A binder for this site on the flagellar biosynthesis regulatory protein FlaF, from Liberibacter, faces two kinds of chemistry at once. The mostly helical surface exposes a hydrophobic patch, while lysines and arginines, interspersed with glutamates, lie close by. Burying nonpolar groups is generally favorable, but burying a charge without a partner is costly.

Target sequence: MRQYYHETIQESSIECRKREHWILDRSISLLSIAHKSLPNSKQAVEALFYTSRVWVVFIQDLVSEDNHLPQEVKLNLISIGLWVLKECERIRRNKSNSYQDIIDVISIVRDGLK

Starting antibody Fv: VH: QVQLQESGPGLVKPSQTLSLTCSFSGFSLTNKDYGVGWIRQPSGKGLEWLAYIDWDDDKQYNPSLKSRLTISKDTSKNQVSLKITSVTAADTAVYFCARIDLRAFDYWGQGTLVTVSS VL: DIQMTQSTSSLSASVGDRVTITCRASQRIYYYLAWYQQKPGKAVKLLIYYAILLGSGVPSRFSGSGSGTDYTLTISSLQQEDFATYFCQQDLNGTITFGQGTKLEIK

The predicted pose of the binder on its target:
Amino acid sequence: MRQYYHETIQESSIECRKREHWILDRSISLLSIAHKSLPNSKQAVEALFYTSRVWVVFIQDLVSEDNHLPQEVKLNLISIGLWVLKECERIRRNKSNSYQDIIDVISIVRDGLK
Amino acid sequence: QVQLQESGPGLVKPSQTLSLTCSFSGFSLTNKDYGVGWIRQPSGKGLEWLAYIDWDDDKQYNPSLKSRLTISKDTSKNQVSLKITSVTAADTAVYFCARIDLRAFDYWGQGTLVTVSS
Amino acid sequence: DIQMTQSTSSLSASVGDRVTITCRASQRIYYYLAWYQQKPGKAVKLLIYYAILLGSGVPSRFSGSGSGTDYTLTISSLQQEDFATYFCQQDLNGTITFGQGTKLEIK
């Protein structure tokens, strides 16, 4: 078994996209379970917290000077991320039940990472 | 361009009711993303949150002051009002209104000084 | 009530310094934390929301970090215009509280 001391330095764009795909898959799975659960259930709280945290980190990465995506793509993804954060807040406050809308949006973004 | 401006009486006598109005432009409370809140700051002191009201008239109050506070809105006029009953010298402060979005106050008014004097 | 503690009330530094300001919550707040800048005669300005996201028009020398109960605001290279008072704020559950503030004085 080989060990590279620099594996974290050599993490490629492909491996970053695989990790982002996996993170978005998990968000979709948690949101699907939460959709079938009662409002303010443990499952709903976990799903909305995880999804919000994922998109906060994505927005931070999108505004980084090291992010080489085209500017129009960055702005669109930031706009989507902000919408996801706001919709998660609405559900947490019992002002929306739009789990499927969030799942659909995240699915489109996930599929664009392949 | 988001702007908020506070207006109030300047001077209020002890035991009276303090009434404040926040007038804002560049956004509306018809948008379900936003609310408006009130924060105060006594001279040389920190910030103390008082209340906020959301687009759908949902209200939150500082628990230590809740019995004296009433927040309301007039969406058609882009105004939010705060009343504080039974004021004392401890209520002397600069009063700010601010827009709340994503659990933070992203735009603030300049503040208005209210002095409670006997 | 969730109490926010800024243990340092006043801090002095020189232009170009890296400065950190700390804030501690009395319980976990799950990144529902904001940082504000207050200058005399100016409107309060949002610097950081969700613990790590820069507010609109905020210079990149400002950054937020932390998790759980412990959060920091960092200014990577202090500028003359950063002389101000800095407040943290939590909103985990709709009951908002602020730290008591940290005044940053430039030598």
């Amino acid at each position: 078994m080989r060990q590279y001391y620099h594996e974290t330095i050599q993490e490629s764009s492909i491996e970053c996209r695989k990790r982002e795909h996996w993170i978005l898959d998990r968000s979709i799975s948690l949101l699907s379970i939460a959709h079938k659960s009662l409002p303010n259930s443990k499952q709903a709280v976990e799903a909305l917290f995880y999804t919000s945290r994922v998109w906060v980190v994505f927005i931070q990465d999108l505004v980084s000077e090291d992010n080489h995506l085209p500017q129009e793509v960055k702005l669109n993804l930031i706009s989507i991320g902000l919408w996801v954060l706001k919709e998660c807040e609405r559900i947490r406050r019992n002002k929306s039940n739009s789990y499927q809308d969030i799942i659909d949006v995240i699915s489109i973004v996930r599929d664009g990472l392949k | 361009q988001v702007q908020l401006q506070e207006s109030g009486p300047g001077l209020v006598k002890p035991s009276q009711t303090l009434s404040l109005t926040c007038s804002f432009s560049g956004f509306s409370l018809t948008n379900k993303d936003y609310g408006v809140g009130w924060i105060r700051q006594p001279s040389g002191k920190g910030l103390e949150w008082l209340a906020y009201i959301d687009w759908d008239d949902d209200k939150q109050y500082n628990p230590s002051l809740k019995s004296r506070l009433t927040i309301s809105k007039d969406t058609s006029k882009n105004q939010v009002s705060l009343k504080i009953t039974s004021v004392t010298a401890a209520d002397t402060a600069v009063y700010f209104c601010a827009r709340i979005d994503l659990r933070a106050f992203d735009y603030w008014g300049q503040g208005t000084l209210v002095t409670v004097s006997s | 009530d969730i109490q926010m503690t800024q243990s340092t009330s006043s801090l002095s530094a020189s232009v170009g310094d890296r400065v950190t300001i700390t804030c501690r919550a009395s319980q976990r707040i799950y990144y529902y934390l904001a940082w504000y800048q207050q200058k005399p005669g100016k409107a309060v300005k949002l610097l950081i929301y969700y613990a790590i996201l820069l507010g609109s028009g905020v210079p990149s020398r400002f950054s937020g970090s932390g998790s759980g109960t412990d959060y920091t605001l960092t200014i990577s290279s202090l500028q003359q215009e950063d002389f101000a008072t800095y407040f943290c704020q939590q909103d985990l559950n709709g009951t908002i509280t602020f730290g008591q503030g940290t005044k940053l004085e430039i030598k």

All structures and binding outcomes described here are computed predictions, not measurements. Numbering is sequential along each chain. Binder residues are marked heavy or light, and all others belong to the target. Each round is compared with the baseline, the best design so far.

## Round 1

This round puts serine in place of heavy Asp58, which forms a salt bridge with target Lys95, and isoleucine in place of light Tyr50, which rests against Val56 and Leu85 and hydrogen-bonds to Glu89. Predicted affinity is far lower, and the starting design remains the baseline.

The serine holds Lys95 by a hydrogen bond, the isoleucine reaches only Val56, and light Leu53 loses Val56. Both the lost charge pair and the missing tyrosine contacts may contribute.

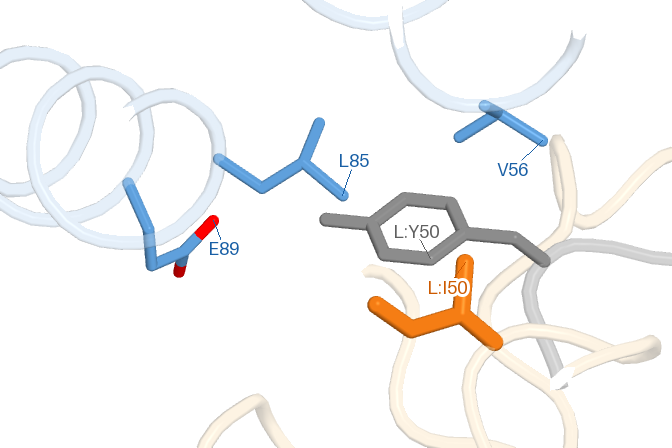
Isoleucine (new, orange) in place of light Tyr50 (old, gray), with target Val56, Leu85 and Glu89 (blue). Throughout, dashed lines are the polar contacts of just the one model drawn; the text follows the consensus of the predictions, so the two can differ.

## Round 2

Tyrosine goes in place of heavy Asp101, the salt-bridge partner of Lys86. With it come tryptophan in place of light Tyr50, which contacts Val56, Leu85 and Glu89, and methionine in place of light Leu53, which covers Val56, Ile59 and Gln60. The variant is far inferior by the score and is dropped.

No reliable binding arrangement emerges, so contacts cannot explain the loss.

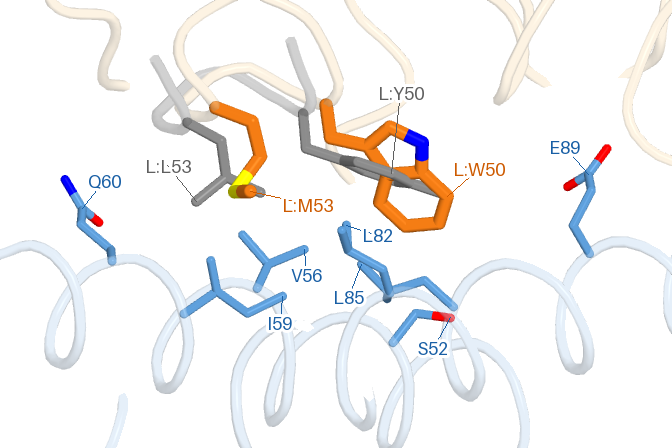
Tryptophan and methionine in place of light Tyr50 and Leu53, with target Val56, Ile59, Gln60, Leu85 and Glu89.

## Round 3

The mutations are tryptophan in place of heavy Lys32, which lies against the similarly charged Arg90; leucine in place of light Tyr30, which touches Phe49; and tryptophan in place of light Leu92, which grazes Arg92. Predicted affinity is lower, so the baseline stands.

Heavy Trp32 still meets Arg90, light Leu30 still meets Phe49, and light Trp92 finds no lasting partner. These contacts leave the decline unexplained.

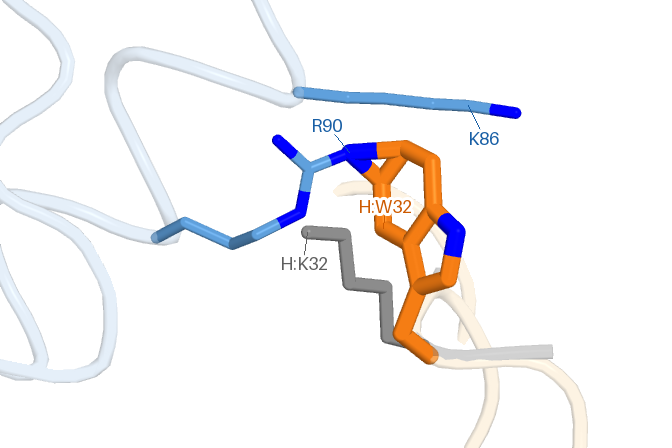
Tryptophan in place of heavy Lys32, with target Lys86 and Arg90.

## Round 4

Tyrosine is introduced in place of heavy Trp55, which has no stable contact, and aspartate in place of light Tyr31, which leans on Arg53 and hydrogen-bonds to it. Predicted affinity is higher, and both mutations enter the baseline.

The aspartate forms a salt bridge with Arg53, the new tyrosine brushes Lys95, and heavy Arg103 no longer lies near the positive Arg92. The added charge pair is a plausible cause, although neither mutation is tested alone.

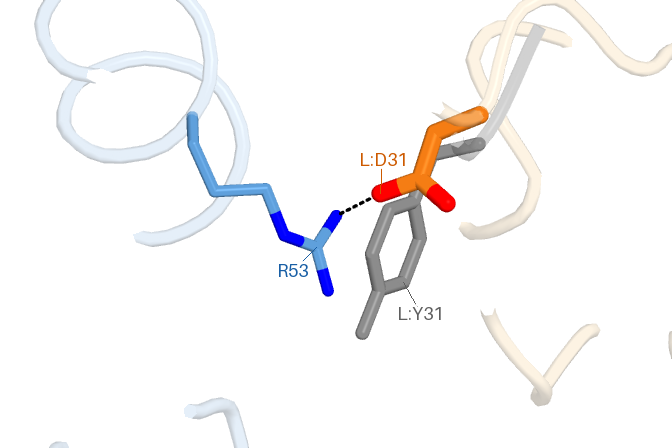
Aspartate in place of light Tyr31, with target Arg53.

## Round 5

This variant carries valine in place of heavy Leu102, which sits against Leu85 and Lys86, and serine in place of light Tyr30, a neighbor of Phe49. It is inferior by the score and is not kept.

The serine maintains contact with Phe49, whereas the valine retains only Lys86. One carbon shorter than leucine, valine may leave the hydrophobic Leu85 less well covered.

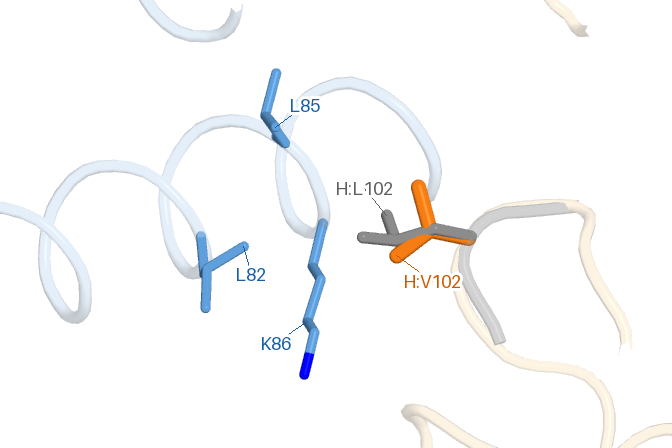
Valine in place of heavy Leu102, with target Leu82, Leu85 and Lys86.

## Round 6

Serine stands in place of heavy Asp56, another salt-bridge partner of Lys95, and tyrosine in place of light Leu53, which lies over Val56, Ile59 and Gln60. The result is a much lower predicted affinity, and the baseline holds.

The serine hydrogen-bonds to Lys95. The tyrosine keeps the leucine's partners, while light Ile52 trades its packing against Gln60 for a backbone hydrogen bond. Weaker charge pairing, a poor fit of the larger ring, or both could be responsible.

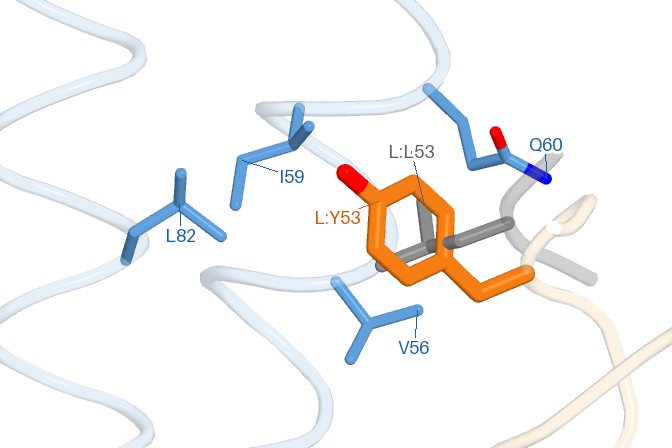
Tyrosine in place of light Leu53, with target Val56, Ile59, Gln60 and Leu82.

## Round 7

Glutamate goes in place of heavy Asp101, which pairs with Lys86, and histidine in place of light Thr95, which has no consistent contact. Predicted affinity is essentially unchanged, and neither mutation is retained.

The longer acid preserves the salt bridge and also rests against Lys86, while the histidine stays unengaged. Extra reach apparently adds little when the charges already meet.

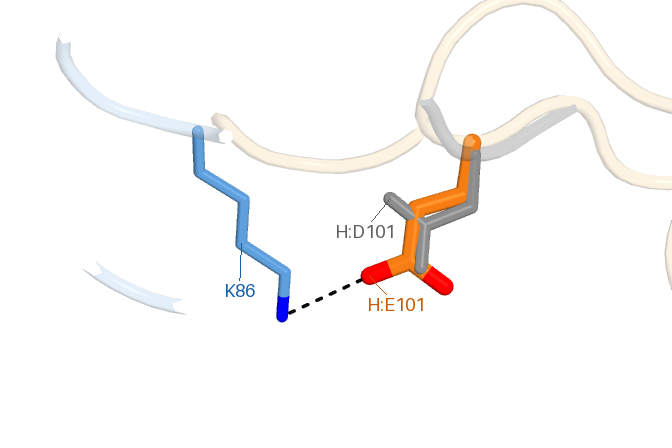
Glutamate in place of heavy Asp101, with target Lys86.

## Round 8

The round tests glutamine in place of light Arg28, which skims Phe49, and valine in place of light Tyr30, which lies against that ring. By the score, the variant is comparable to the baseline and does not replace it.

The glutamine makes no regular contact, and the valine still meets Phe49. This suggests that light position 30 does not need an aromatic side chain.

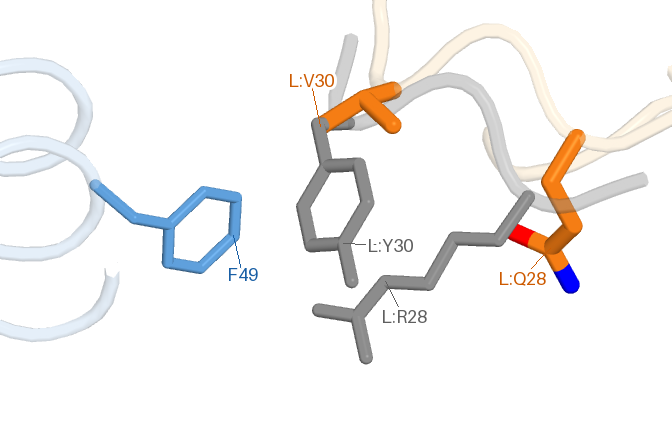
Valine and glutamine in place of light Tyr30 and Arg28, with target Phe49.

## Round 9

Lysine appears in place of heavy Leu102, which contacts Leu85 and Lys86, and in place of light Leu53, which contacts Val56, Ile59 and Gln60. Threonine goes in place of light Tyr30, beside Phe49. Predicted affinity is far lower, and all three are discarded.

The binder adopts a different pose, with neither lysine steadily engaged and the threonine just reaching Asn97. Positive charges are probably ill suited to hydrophobic spots on an already basic surface.

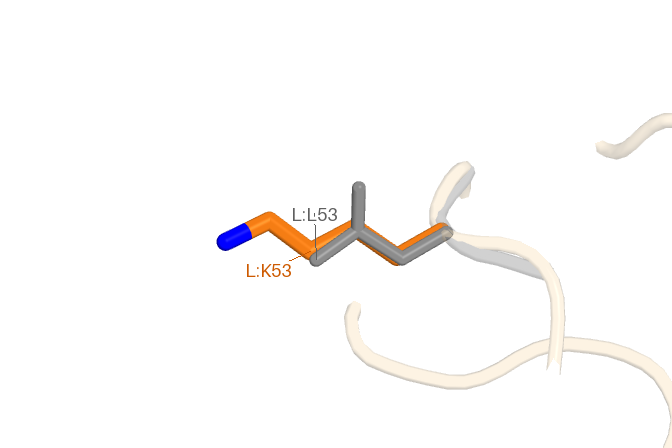
Lysine in place of light Leu53, with the old binder overlaid on the new pose and no target residue near enough to draw.

## Round 10

The mutations are asparagine in place of light Tyr30, which touches Phe49, and alanine in place of light Ile52, which touches Val56 and Gln60. Predicted affinity stays about level, and the baseline is kept.

The asparagine lets go of Phe49, the alanine only grazes its partners, and some packing elsewhere disappears. The two original side chains therefore seem to contribute little.

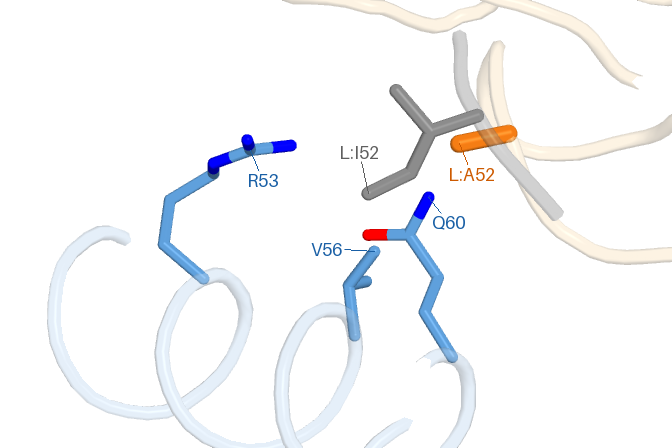
Alanine in place of light Ile52, with target Arg53, Val56 and Gln60.

## Round 11

Isoleucine goes in place of heavy Arg103, which forms a salt bridge with Glu89 but lies near the positive Arg93. It is accompanied by serine in place of light Leu92 and asparagine in place of light Gly94, both positions without stable contacts. The combination is superior by the score and becomes the baseline.

The isoleucine lies against Lys86 and Glu89, the serine brushes Arg92, and the asparagine remains free. Heavy Leu102 gains contact with Glu89 and Arg90, while heavy Asp54 loses its salt bridge to Arg93. Reduced repulsion and closer packing may outweigh the lost charge pairs, though the three mutations cannot be separated.

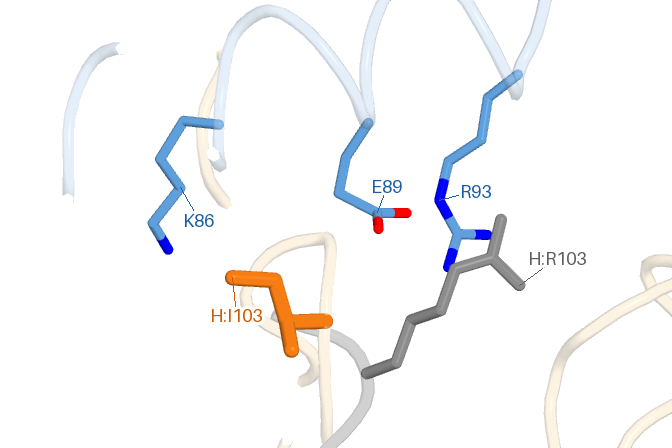
Isoleucine in place of heavy Arg103, with target Lys86, Glu89 and Arg93.

## Round 12

This variant has glutamine in place of heavy Lys32, which meets Arg90 through packing and a backbone hydrogen bond, and aspartate in place of light Tyr32, which rests on Arg92. Its predicted affinity is lower, and it is set aside.

The glutamine preserves both Arg90 contacts. The aspartate loses Arg92 and sits near the negative Glu89, as light Asp91 now does too. Repulsion among these acids, together with lost aromatic packing, is the likely cost.

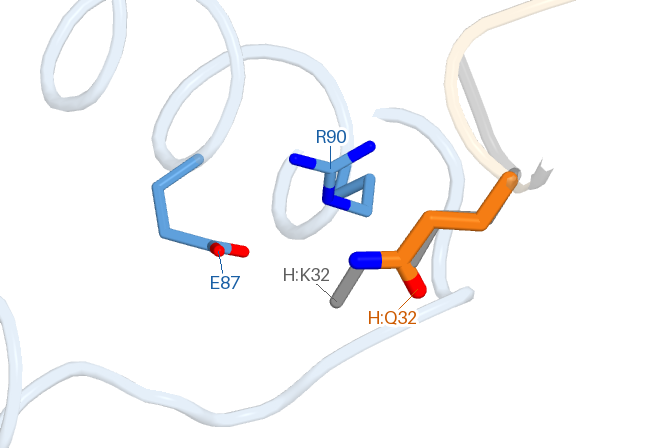
Glutamine in place of heavy Lys32, with target Glu87 and Arg90.

## Round 13

Leucine is tested in place of heavy Asp54, which pairs with Lys95, and aspartate in place of light Tyr50, which covers Val56, Leu85 and Glu89 and hydrogen-bonds to that glutamate. The design is inferior by the score, leaving the baseline intact.

The leucine scarcely reaches Lys95. The aspartate keeps Val56 but loses Leu85 and brings negative charge close to Glu89. Either mutation could account for the decline.

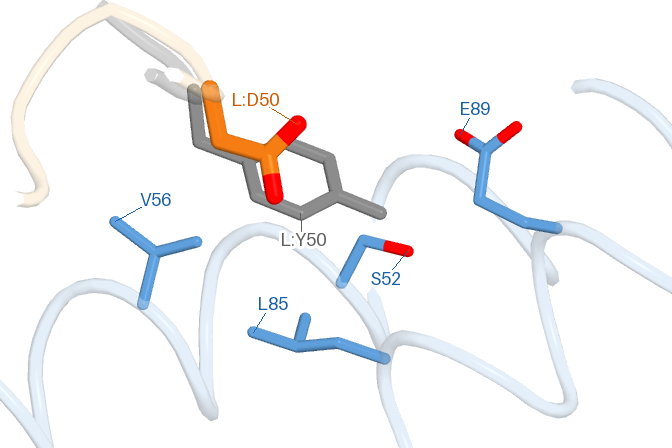
Aspartate in place of light Tyr50, with target Ser52, Val56, Leu85 and Glu89.

## Round 14

Leucine goes in place of heavy Gly35, which lacks a regular contact, and glutamate in place of heavy Asp101, which in this baseline only grazes Lys86. Predicted affinity is higher, and both mutations are carried forward.

The glutamate restores the salt bridge to Lys86, and the leucine lightly touches Arg93, which loses a hydrogen bond from heavy Tyr52. Unlike in round 7, the aspartate's bridge has lapsed, so added length may now matter. The leucine may also contribute.

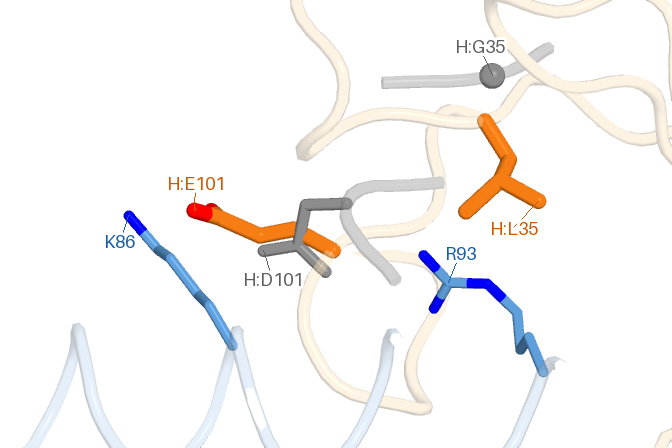
Glutamate and leucine in place of heavy Asp101 and Gly35, with target Lys86 and Arg93.

## Round 15

The mutations are tyrosine in place of heavy Asp33, which forms salt bridges with Lys86 and Arg90; phenylalanine in place of light Asp31, which pairs with Arg53 and touches Phe49; and glycine in place of light Asn94, which skims Arg92 and Arg93. Predicted affinity is about the same, so the baseline stays.

The tyrosine lies along Lys86 and Arg90 and hydrogen-bonds to Glu87, while the phenylalanine covers Phe49, Ser52, Arg53 and Val56. Broader packing and new hydrogen bonds, including some elsewhere, appear to offset the lost salt bridges.

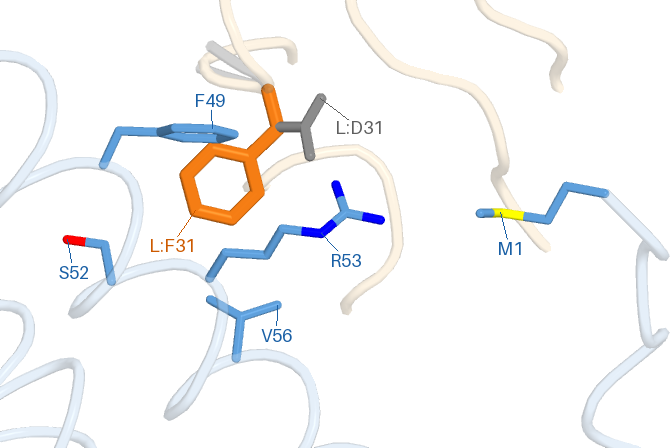
Phenylalanine in place of light Asp31, with target Phe49, Ser52, Arg53 and Val56.

## The resulting design

The best design comes from round 14. It carries heavy Leu35, Tyr55, Glu101 and Ile103, and light Asp31, Ser92 and Asn94. Its predicted affinity is far higher than that of the starting design, and its interface is modelled with confidence.

Final sequence: VH: QVQLQESGPGLVKPSQTLSLTCSFSGFSLTNKDYLVGWIRQPSGKGLEWLAYIDYDDDKQYNPSLKSRLTISKDTSKNQVSLKITSVTAADTAVYFCARIELIAFDYWGQGTLVTVSS VL: DIQMTQSTSSLSASVGDRVTITCRASQRIYDYLAWYQQKPGKAVKLLIYYAILLGSGVPSRFSGSGSGTDYTLTISSLQQEDFATYFCQQDSNNTITFGQGTKLEIK

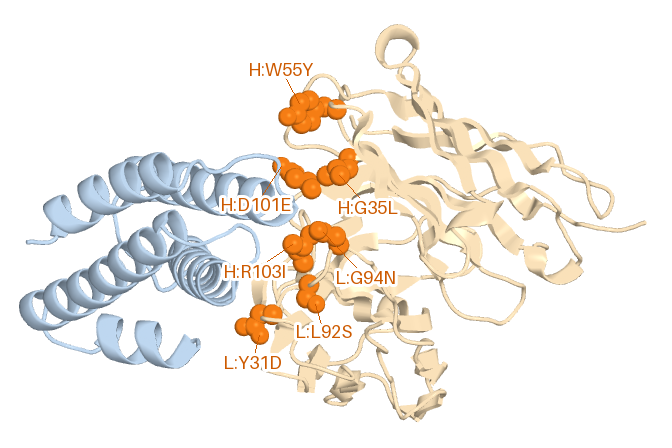
The final complex, with the target pale blue, the binder pale orange and side chains that differ from the start as orange spheres.

Because every round combines mutations, preferences at single positions are inferences. Over the target's hydrophobic patch, the predictions favor leucines at light 53 and heavy 102, and tyrosine at light 50, which both covers Val56 and Leu85 and hydrogen-bonds to Glu89. They also favor nonpolar isoleucine over arginine at heavy 103, and tyrosine at light 32 against Arg92.

For the target's basic residues, the predictions favor acids within reach: aspartates at heavy 54, 56 and 58 around Lys95, and glutamate at heavy 101 for Lys86. Aspartates also suit heavy 33 and light 31, although aromatic rings introduced together there do about as well. Light 30 and 52 tolerate smaller side chains.

The changes to avoid, by these predictions, are lysines at the two leucine positions, a shorter side chain at heavy 102, replacement of light Tyr50, loss of the acids around Lys95, and new negative charge beside Glu89.